Designing a Minibinder for a DUF3455 Domain Protein

An arginine projects from a strand of the target, a positive charge in a site otherwise rich in aspartate and glutamate. The target is a DUF3455 domain-containing protein from Beijerinckiaceae, and the binder has 68 residues. All structures and binding effects described here are predicted by computation, not measured at the bench.

Target sequence: MSSFEPAGAAGDINVKKIYAAMLLSVLSGSAMGQDALAPPAGERKLFEFSADGVQIYVCKPKDVEAHKEQGLAWVFDAPDAVLFDADGKQAGKHAKGPSWTLSDGSSVEAESSAKRPSPKPDSIPWLLLKVKSHQGKGKLDAVNYIRRVDTDGGAEPTDSCDAVHNGETARIPYSATYQFFGQ

Starting binder: QRLDRAILYLARARRRNRRRRRYRPTLIRRKDGRERGVRIQYSGRSEFVSAEDPNFEERLRDLLRRLR

Structure prediction before any mutation:
């Protein structure tokens, strides 16, 4: 912050404040938009896998306040996907947690920390996720962040979800790329 | 199980071919685990193939073939 004062025109103090504020606002806005899904500094991409599978939704009552009439909704349940390496070989699975488990037996669970809309319609957002637990031993041991990009599909179904359909599930195809980061 | 495999095939085909018409298949299962059917959404339209149709798999295959 201290290094970002522009080479400013001398003169009216109010003019310098407005000019500096405008410059700082522009720089801050551009940097924030550009880095929305960047992991923290020091985290570098270790590897990535493509994913093909489904997003699973369940038709059930919403978790809402008691004073309102409550309808049912498609509530996200879990992914069910296969992970592939660059050669198209199965490398692992992606399932409830959300969790990632590789063929070497290493596994992680993570939680979303940032998201952006997919550029493709009817697609789940791009995400940055922070790993919260590790299991087993293998390639995932060093992973601290996961980024989901290039999402295609998986968005909530438009089919009816009401009392007649209570308890129904919808399995919606999606694909994505999962990038794995660590120090 | 046959429907899960078909859905994965569709997802893979969409990913590999960016020129293909965009469509969104949804597999819906009833509470007891039986399939209700598959809905295909594309280009502002929606078609549903019921799992109770005796020709379900052939009809689904024909629909997806027309969308390629």
């Amino acid at each position: 912050m201290s290094s970002f004062e522009p080479a400013g025109a001398a003169g009216d103090i109010n003019v310098k404040k407005i000019y500096a504020a405008m410059l700082l606002s522009v720089l801050s806005g551009s940097a924030m938009g550009q880095d929305a899904l960047a992991p923290p500094a020091g985290e570098r991409k270790l590897f990535e896998f493509s994913a093909d599978g489904v997003q699973i939704y369940v038709c059930k009552p919403k978790d809402v306040e008691a004073h309102k009439e409550q309808g049912l909704a498609w509530v996200f349940d879990a992914p069910d996907a296969v992970l592939f390496d660059a050669d198209g070989k199965q490398a692992g699975k992606h399932a409830k947690g959300p969790s990632w488990t590789l063929s070497d037996g290493s596994s992680v669970e993570a939680e979303s920390s940032a998201k952006r809309p997919s550029p493709k319609p009817d697609s789940i957002p791009w995400l940055l996720l922070k790993v919260k637990s590790h299991q087993g031993k293998g390639k995932l041991d060093a992973v601290n962040y996961i980024r989901r990009v290039d999402t295609d599909g998986g968005a909530e179904p438009t089919d009816s979800c009401d009392a007649v359909h209570n308890g129904e599930t919808a399995r919606i195809p999606y694909s994505a790329t999962y990038q794995f980061f660590g120090q | 199980q046959r429907l899960d495999r078909a859905i994965l095939y569709l997802a893979r085909a969409r990913r590999r071919n960016r020129r293909r018409r965009r469509y969104r298949p949804t597999l819906i299962r009833r509470k007891d685990g039986r399939e209700r059917g598959v809905r295909i959404q594309y280009s502002g339209r929606s078609e549903f193939v019921s799992a109770e149709d005796p020709n379900f798999e052939e009809r689904l295959r024909d629909l997806l073939r027309r969308l390629r």

The binder's first strand pairs with the target's backbone at Thr169 and Arg171, while its first helix lies near the target's Asp52. Each mutant is made from, and compared with, the best binder so far, called the working design. Swaps always refer to the binder.

1. P25G, K31N and R39Y replace a first-strand proline resting on the target's Pro173, a loop lysine touching Gly167, and a second-strand arginine salt-bridged to Asp159. The mutant's predicted affinity decreases sharply. No reliable pose emerges; a looser strand or the missing charge could be responsible, but the swaps cannot be separated.

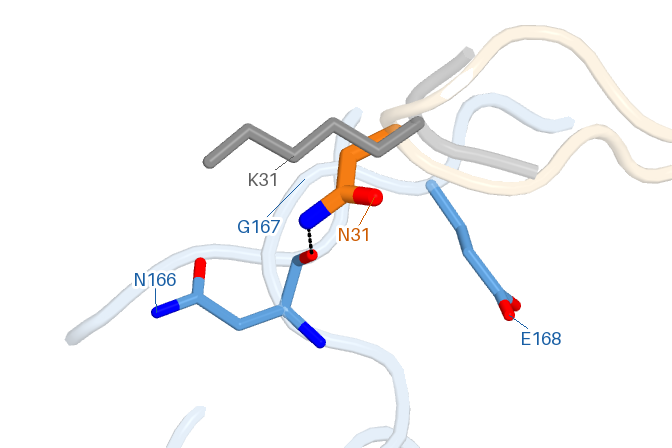
K31N near the target's Asn166, Gly167 and Glu168, with the old side chain gray, the new one orange and target residues blue. These views use one predicted model apiece and draw its polar contacts as dashes; a bond that most other predictions lack is treated as absent in the text.

2. L8A shortens a helix leucine that only grazes the target's Asp52 and Gly53. With this swap, predicted affinity falls. The model settles on no clear pose. Such faint contacts hardly explain the loss, though the leucine may support the binder's own fold.

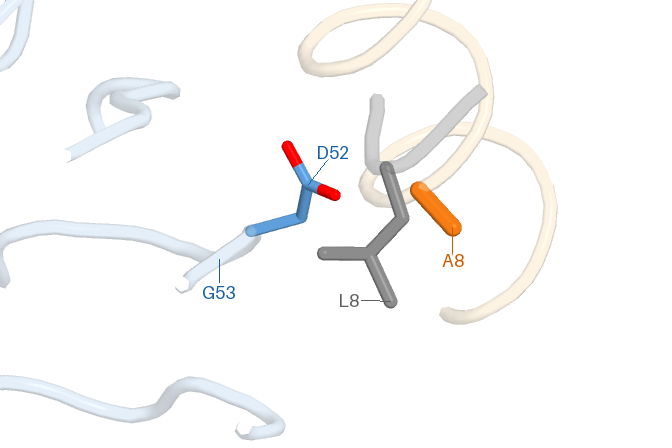
L8A beside the target's Asp52 and Gly53.

3. K31P puts proline in the loop after the first strand, where lysine touches the target's Gly167. Owing to K31P, the modelled complex strengthens greatly, and the mutant becomes the working design. Pro31 lies against both Gly167 and Glu168, and the helix gains contacts with Arg171, Pro173 and Asp152, although binder Ile28 leaves Asp159 and Arg36 leaves His165. Proline restricts the backbone and probably holds the loop in a shape that fits.

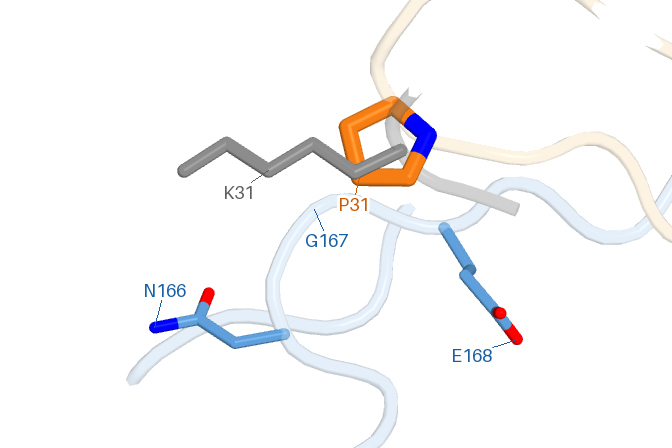
K31P with the target's Asn166, Gly167 and Glu168.

4. T26V exchanges a hydroxyl for a methyl on the first strand, where threonine sits against the target's Ala170 and Ile172. The mutant's computed affinity decreases steeply. Valine keeps Ile172 but trades Ala170 for Pro157, and the helix loses packing on Arg171 and Asp152. In this setting, the swap may disturb how the binder sits.

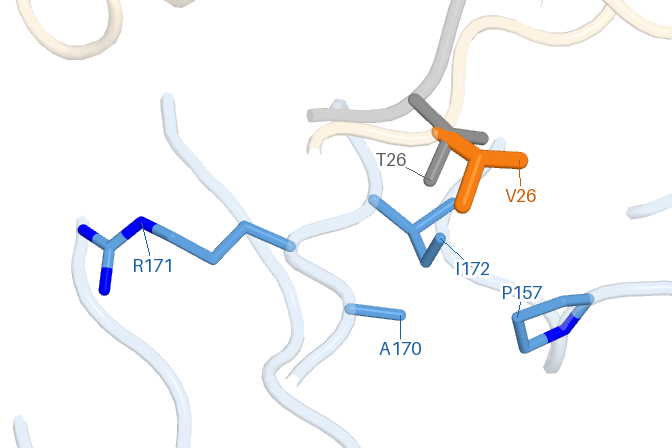
T26V among the target's Pro157, Ala170, Arg171 and Ile172.

5. I28K and Q41Y alter a first-strand isoleucine nestled against the target's Trp74, Glu168 and Ala170, and a second-strand glutamine hydrogen-bonded to Asp159. With both swaps, predicted affinity falls a long way. No dependable pose results, and this pair alone cannot show which swap matters.

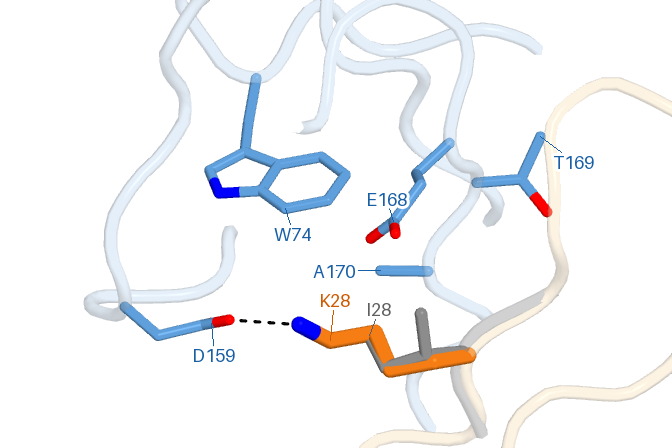
I28K near the target's Trp74, Asp159, Glu168, Thr169 and Ala170.

6. P31R, R36S and Q41K replace the loop proline on the target's Gly167 and Glu168, the second-strand arginine paired with Glu168, and the glutamine bonded to Asp159. Owing to these swaps, the modelled complex weakens severely. Its arrangement becomes uncertain. Losing the proline is a plausible cause, given mutant 3, but the others may contribute.

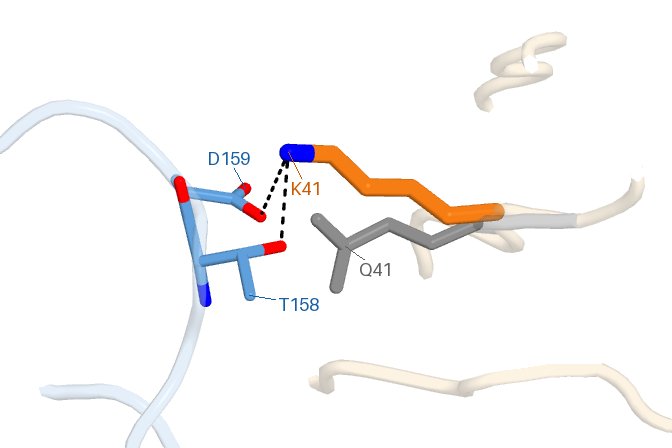
Q41K beside the target's Thr158 and Asp159.

7. I28K now stands alone, replacing the isoleucine that meets the target's Trp74, Glu168 and Ala170. The mutant's predicted affinity decreases sharply. Lysine still touches Trp74 and forms salt bridges with Asp159 and Glu168, but Ala170 packing disappears, as does binder Gln41's bond to Asp159. New ion pairs apparently cannot repay the loss of a branched, nonpolar side chain here.

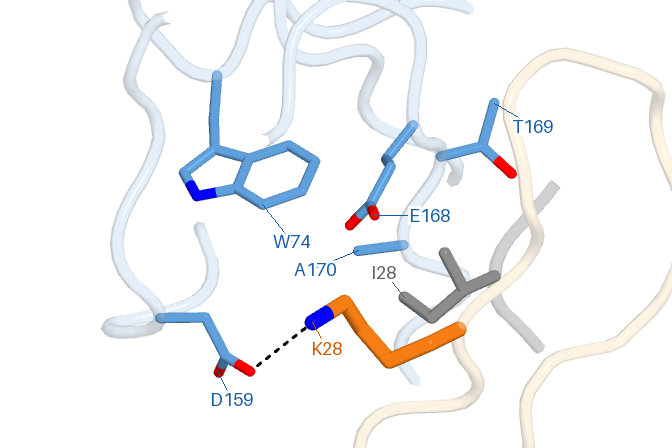
I28K with the target's Trp74, Asp159, Glu168, Thr169 and Ala170.

8. Q41Y, also alone, replaces the glutamine bonded to the target's Asp159. With Q41Y, computed affinity stays about where it was, and the swap is not kept. Tyrosine preserves the hydrogen bond and packs against Pro157 and Asp159, while binder Arg39 loses its salt bridge and Pro25 leaves Pro173. Gains and losses seem to cancel, which points to I28K as the trouble in mutant 5.

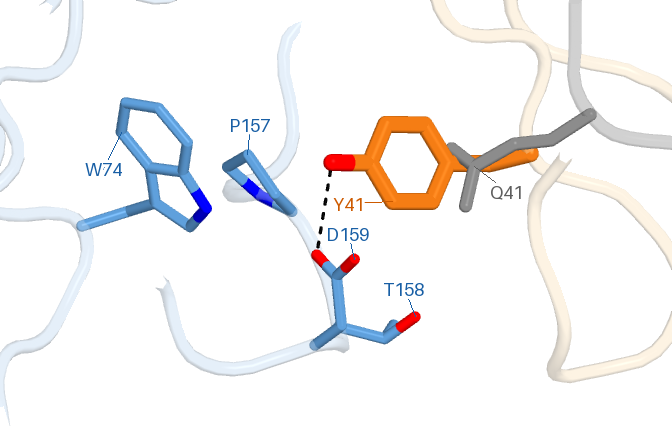
Q41Y near the target's Trp74, Pro157, Thr158 and Asp159.

9. R36K changes the second-strand arginine that lies along the target's Glu168 and pairs with its charge. The modelled complex holds much as before, so the working design is unchanged. Lysine makes the same contacts, suggesting that either positive side chain serves.

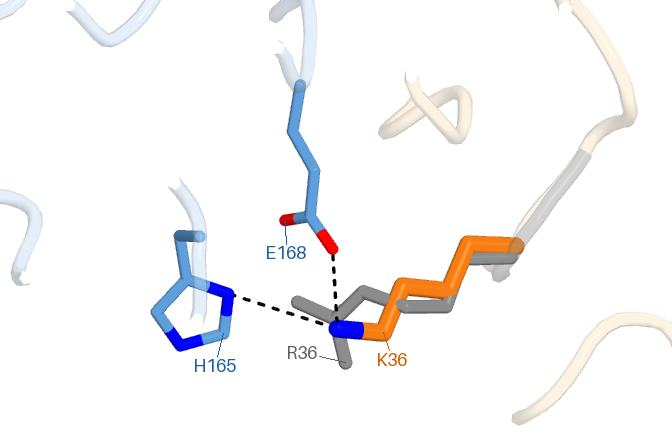
R36K beside the target's His165 and Glu168.

10. I7L and A11L accompany R36K. In the helix, Ile7 touches the target's Arg171 and Pro173, and Ala11 touches Pro173; Arg36 pairs with Glu168. The mutant's predicted affinity increases, and all three swaps enter the working design. Leu7 packs against Val54 and Pro173, Leu11 reaches Asp52, and Lys36 retains Glu168. Binder Arg14 gains packing on Asp152, while Asp4 and Arg12 lose salt bridges. Since R36K alone changes little, the leucines probably seat the helix better, though their shares are unknown.

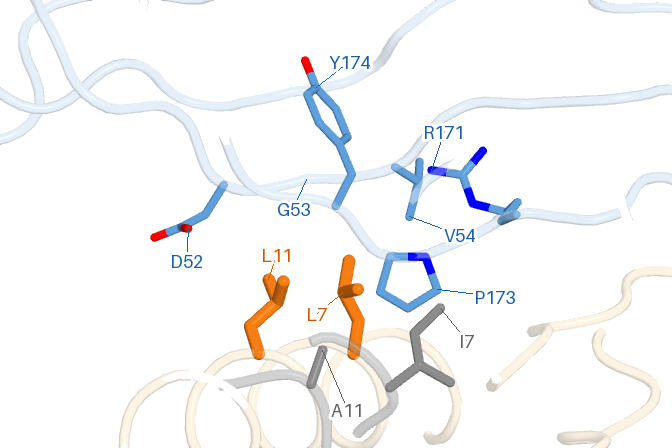
I7L and A11L with the target's Asp52, Gly53, Val54, Arg171, Pro173 and Tyr174.

11. L7Y and L10E replace helix leucines that both touch the target's Pro173, with Leu7 also meeting Val54. With these swaps, predicted affinity falls sharply. Tyr7 keeps only Pro173, Glu10 finds no stable partner, and binder Arg14 loses Asp152. Either a bulky ring or an added charge could spoil this nonpolar patch.

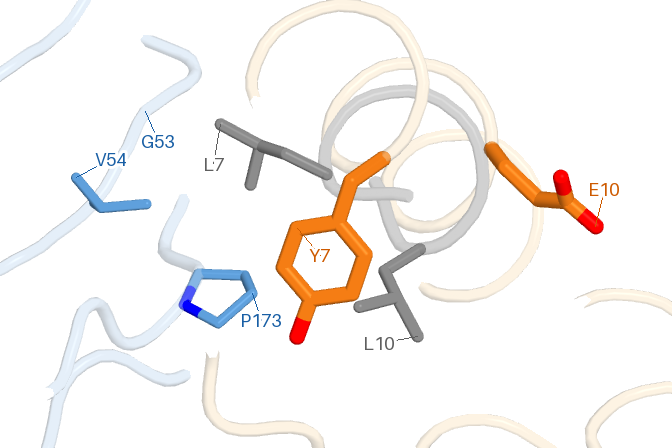
L7Y and L10E near the target's Gly53, Val54 and Pro173.

12. R15H replaces a helix arginine salt-bridged to the target's Asp52. The modelled complex remains about as strong, and arginine stays in the working design. Histidine hydrogen-bonds to the same aspartate, so a full positive charge seems unnecessary here.

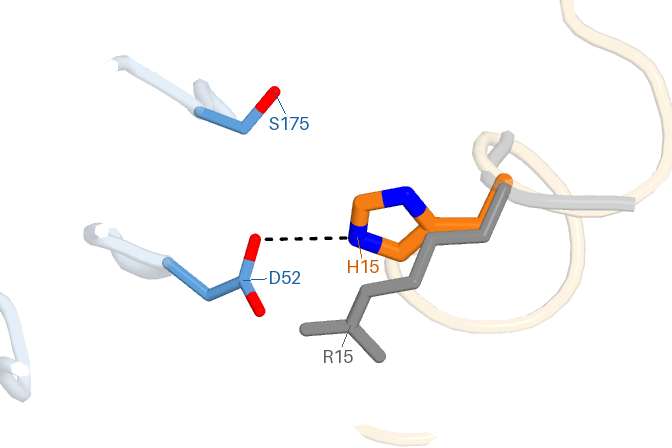
R15H beside the target's Asp52 and Ser175.

13. L7D and K36V remove the leucine on the target's Val54 and Pro173 and the lysine paired with Glu168. The mutant's computed affinity decreases greatly. No trustworthy pose is found. A carboxylate facing nonpolar residues is likely costly, as is a lost salt bridge, but neither is isolated.

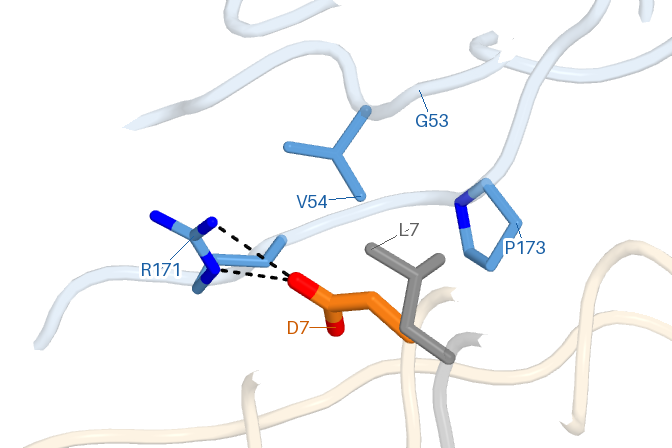
L7D near the target's Gly53, Val54, Arg171 and Pro173.

14. L7I and R14S change the same leucine, on the target's Val54 and Pro173, and a helix arginine paired with Asp152. With this pair, predicted affinity falls. Neither new residue keeps a steady contact, and binder Lys36 packs no longer on Glu168. Both may lack the reach of the side chains they replace.

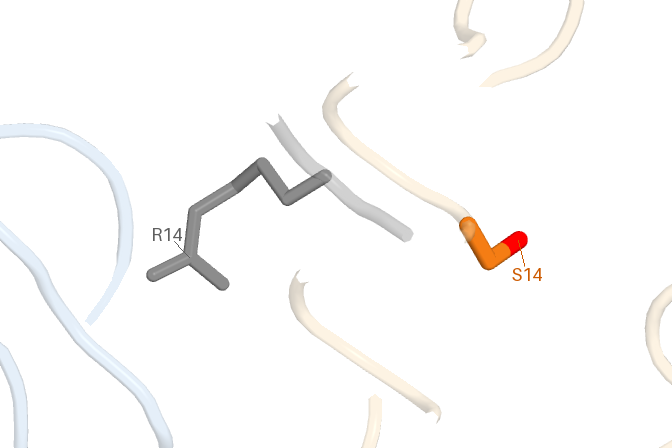
R14S with the earlier binder overlaid on the new pose, where no target residue lies near enough to draw.

15. R24K and T26V alter the first strand, where Arg24 binds the target's Asp122 and Thr158, and Thr26 rests on Ala170 and Ile172. Owing to the pair, the modelled complex strengthens, and both swaps join the working design. Lys24 keeps the Asp122 salt bridge, touches Ile172 and hydrogen-bonds to the backbone of Ala155 and Glu156. Val26 retains Ala170, unlike in mutant 4. Valine's effect thus appears to depend on its surroundings, whether Lys24 or the swaps adopted in between.

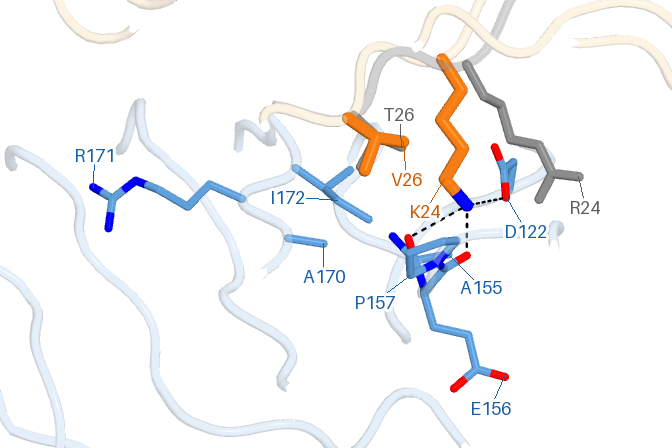
R24K and T26V with the target's Asp122, Ala155, Glu156, Pro157, Ala170, Arg171 and Ile172.

16. R14E and Q41V replace an arginine that binds the target's Asp152 and lies against Pro173 and Tyr174, and a glutamine hydrogen-bonded to Thr158 and Asp159. The mutant's predicted affinity decreases. The binder shifts, and neither new residue holds a contact. Glutamate would be expected to repel Asp152, and valine's side chain cannot hydrogen-bond, so either may contribute.

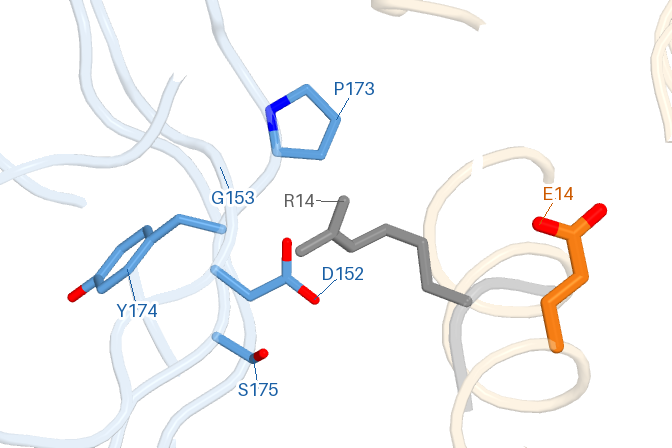
R14E near the target's Asp152, Gly153, Pro173, Tyr174 and Ser175.

17. P25D and S46F change the proline resting on the target's Pro173 and a third-strand serine hydrogen-bonded to Asp159. With these swaps, computed affinity falls steeply. Asp25 still meets Pro173, Phe46 only brushes Asp159, and binder Arg14 and Lys24 lose their bonds to the target's backbone. A charge against proline or the missing hydroxyl could be the cause.

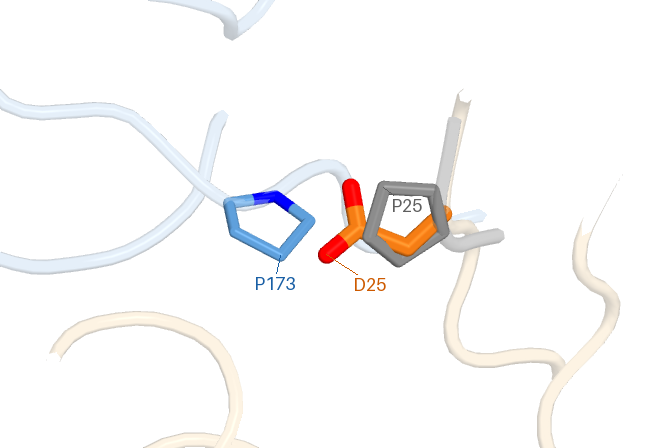
P25D beside the target's Pro173, with the earlier binder overlaid on the new pose.

The best design overall is mutant 15, carrying I7L, A11L, R24K, T26V, K31P and R36K. It is predicted to bind far better than the starting binder, with a confidently modelled interface.

Final binder: QRLDRALLYLLRARRRNRRRRRYKPVLIRRPDGREKGVRIQYSGRSEFVSAEDPNFEERLRDLLRRLR

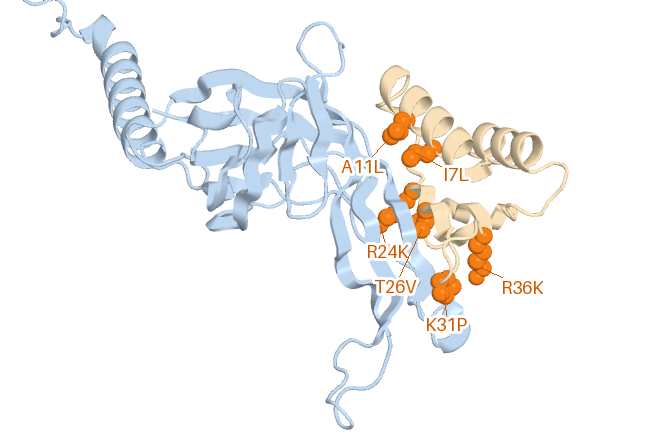
The whole final complex, with the target pale blue, the binder pale orange and side chains that differ from the start as orange spheres.

The predictions favor a binder whose residues 27 and 29 pair with the target's backbone at Arg171 and Thr169, followed by proline at 31. Along that strand they favor Pro25 against the target's Pro173, Ile28 against Glu168, and Lys24 together with Val26. In the helix, they favor leucines at 7 and 11 facing the target's Val54 and Gly53.

The target's acidic residues are best met by positive side chains at binder positions 14, 24, 36 and 39 and hydrogen-bond donors at 15, 41 and 46, although several of these preferences rest on combined swaps. The predictions argue against lysine at 28, alanine at 8 and T26V without its supporting changes, and, less certainly, against acidic residues at 7, 10, 14 and 25.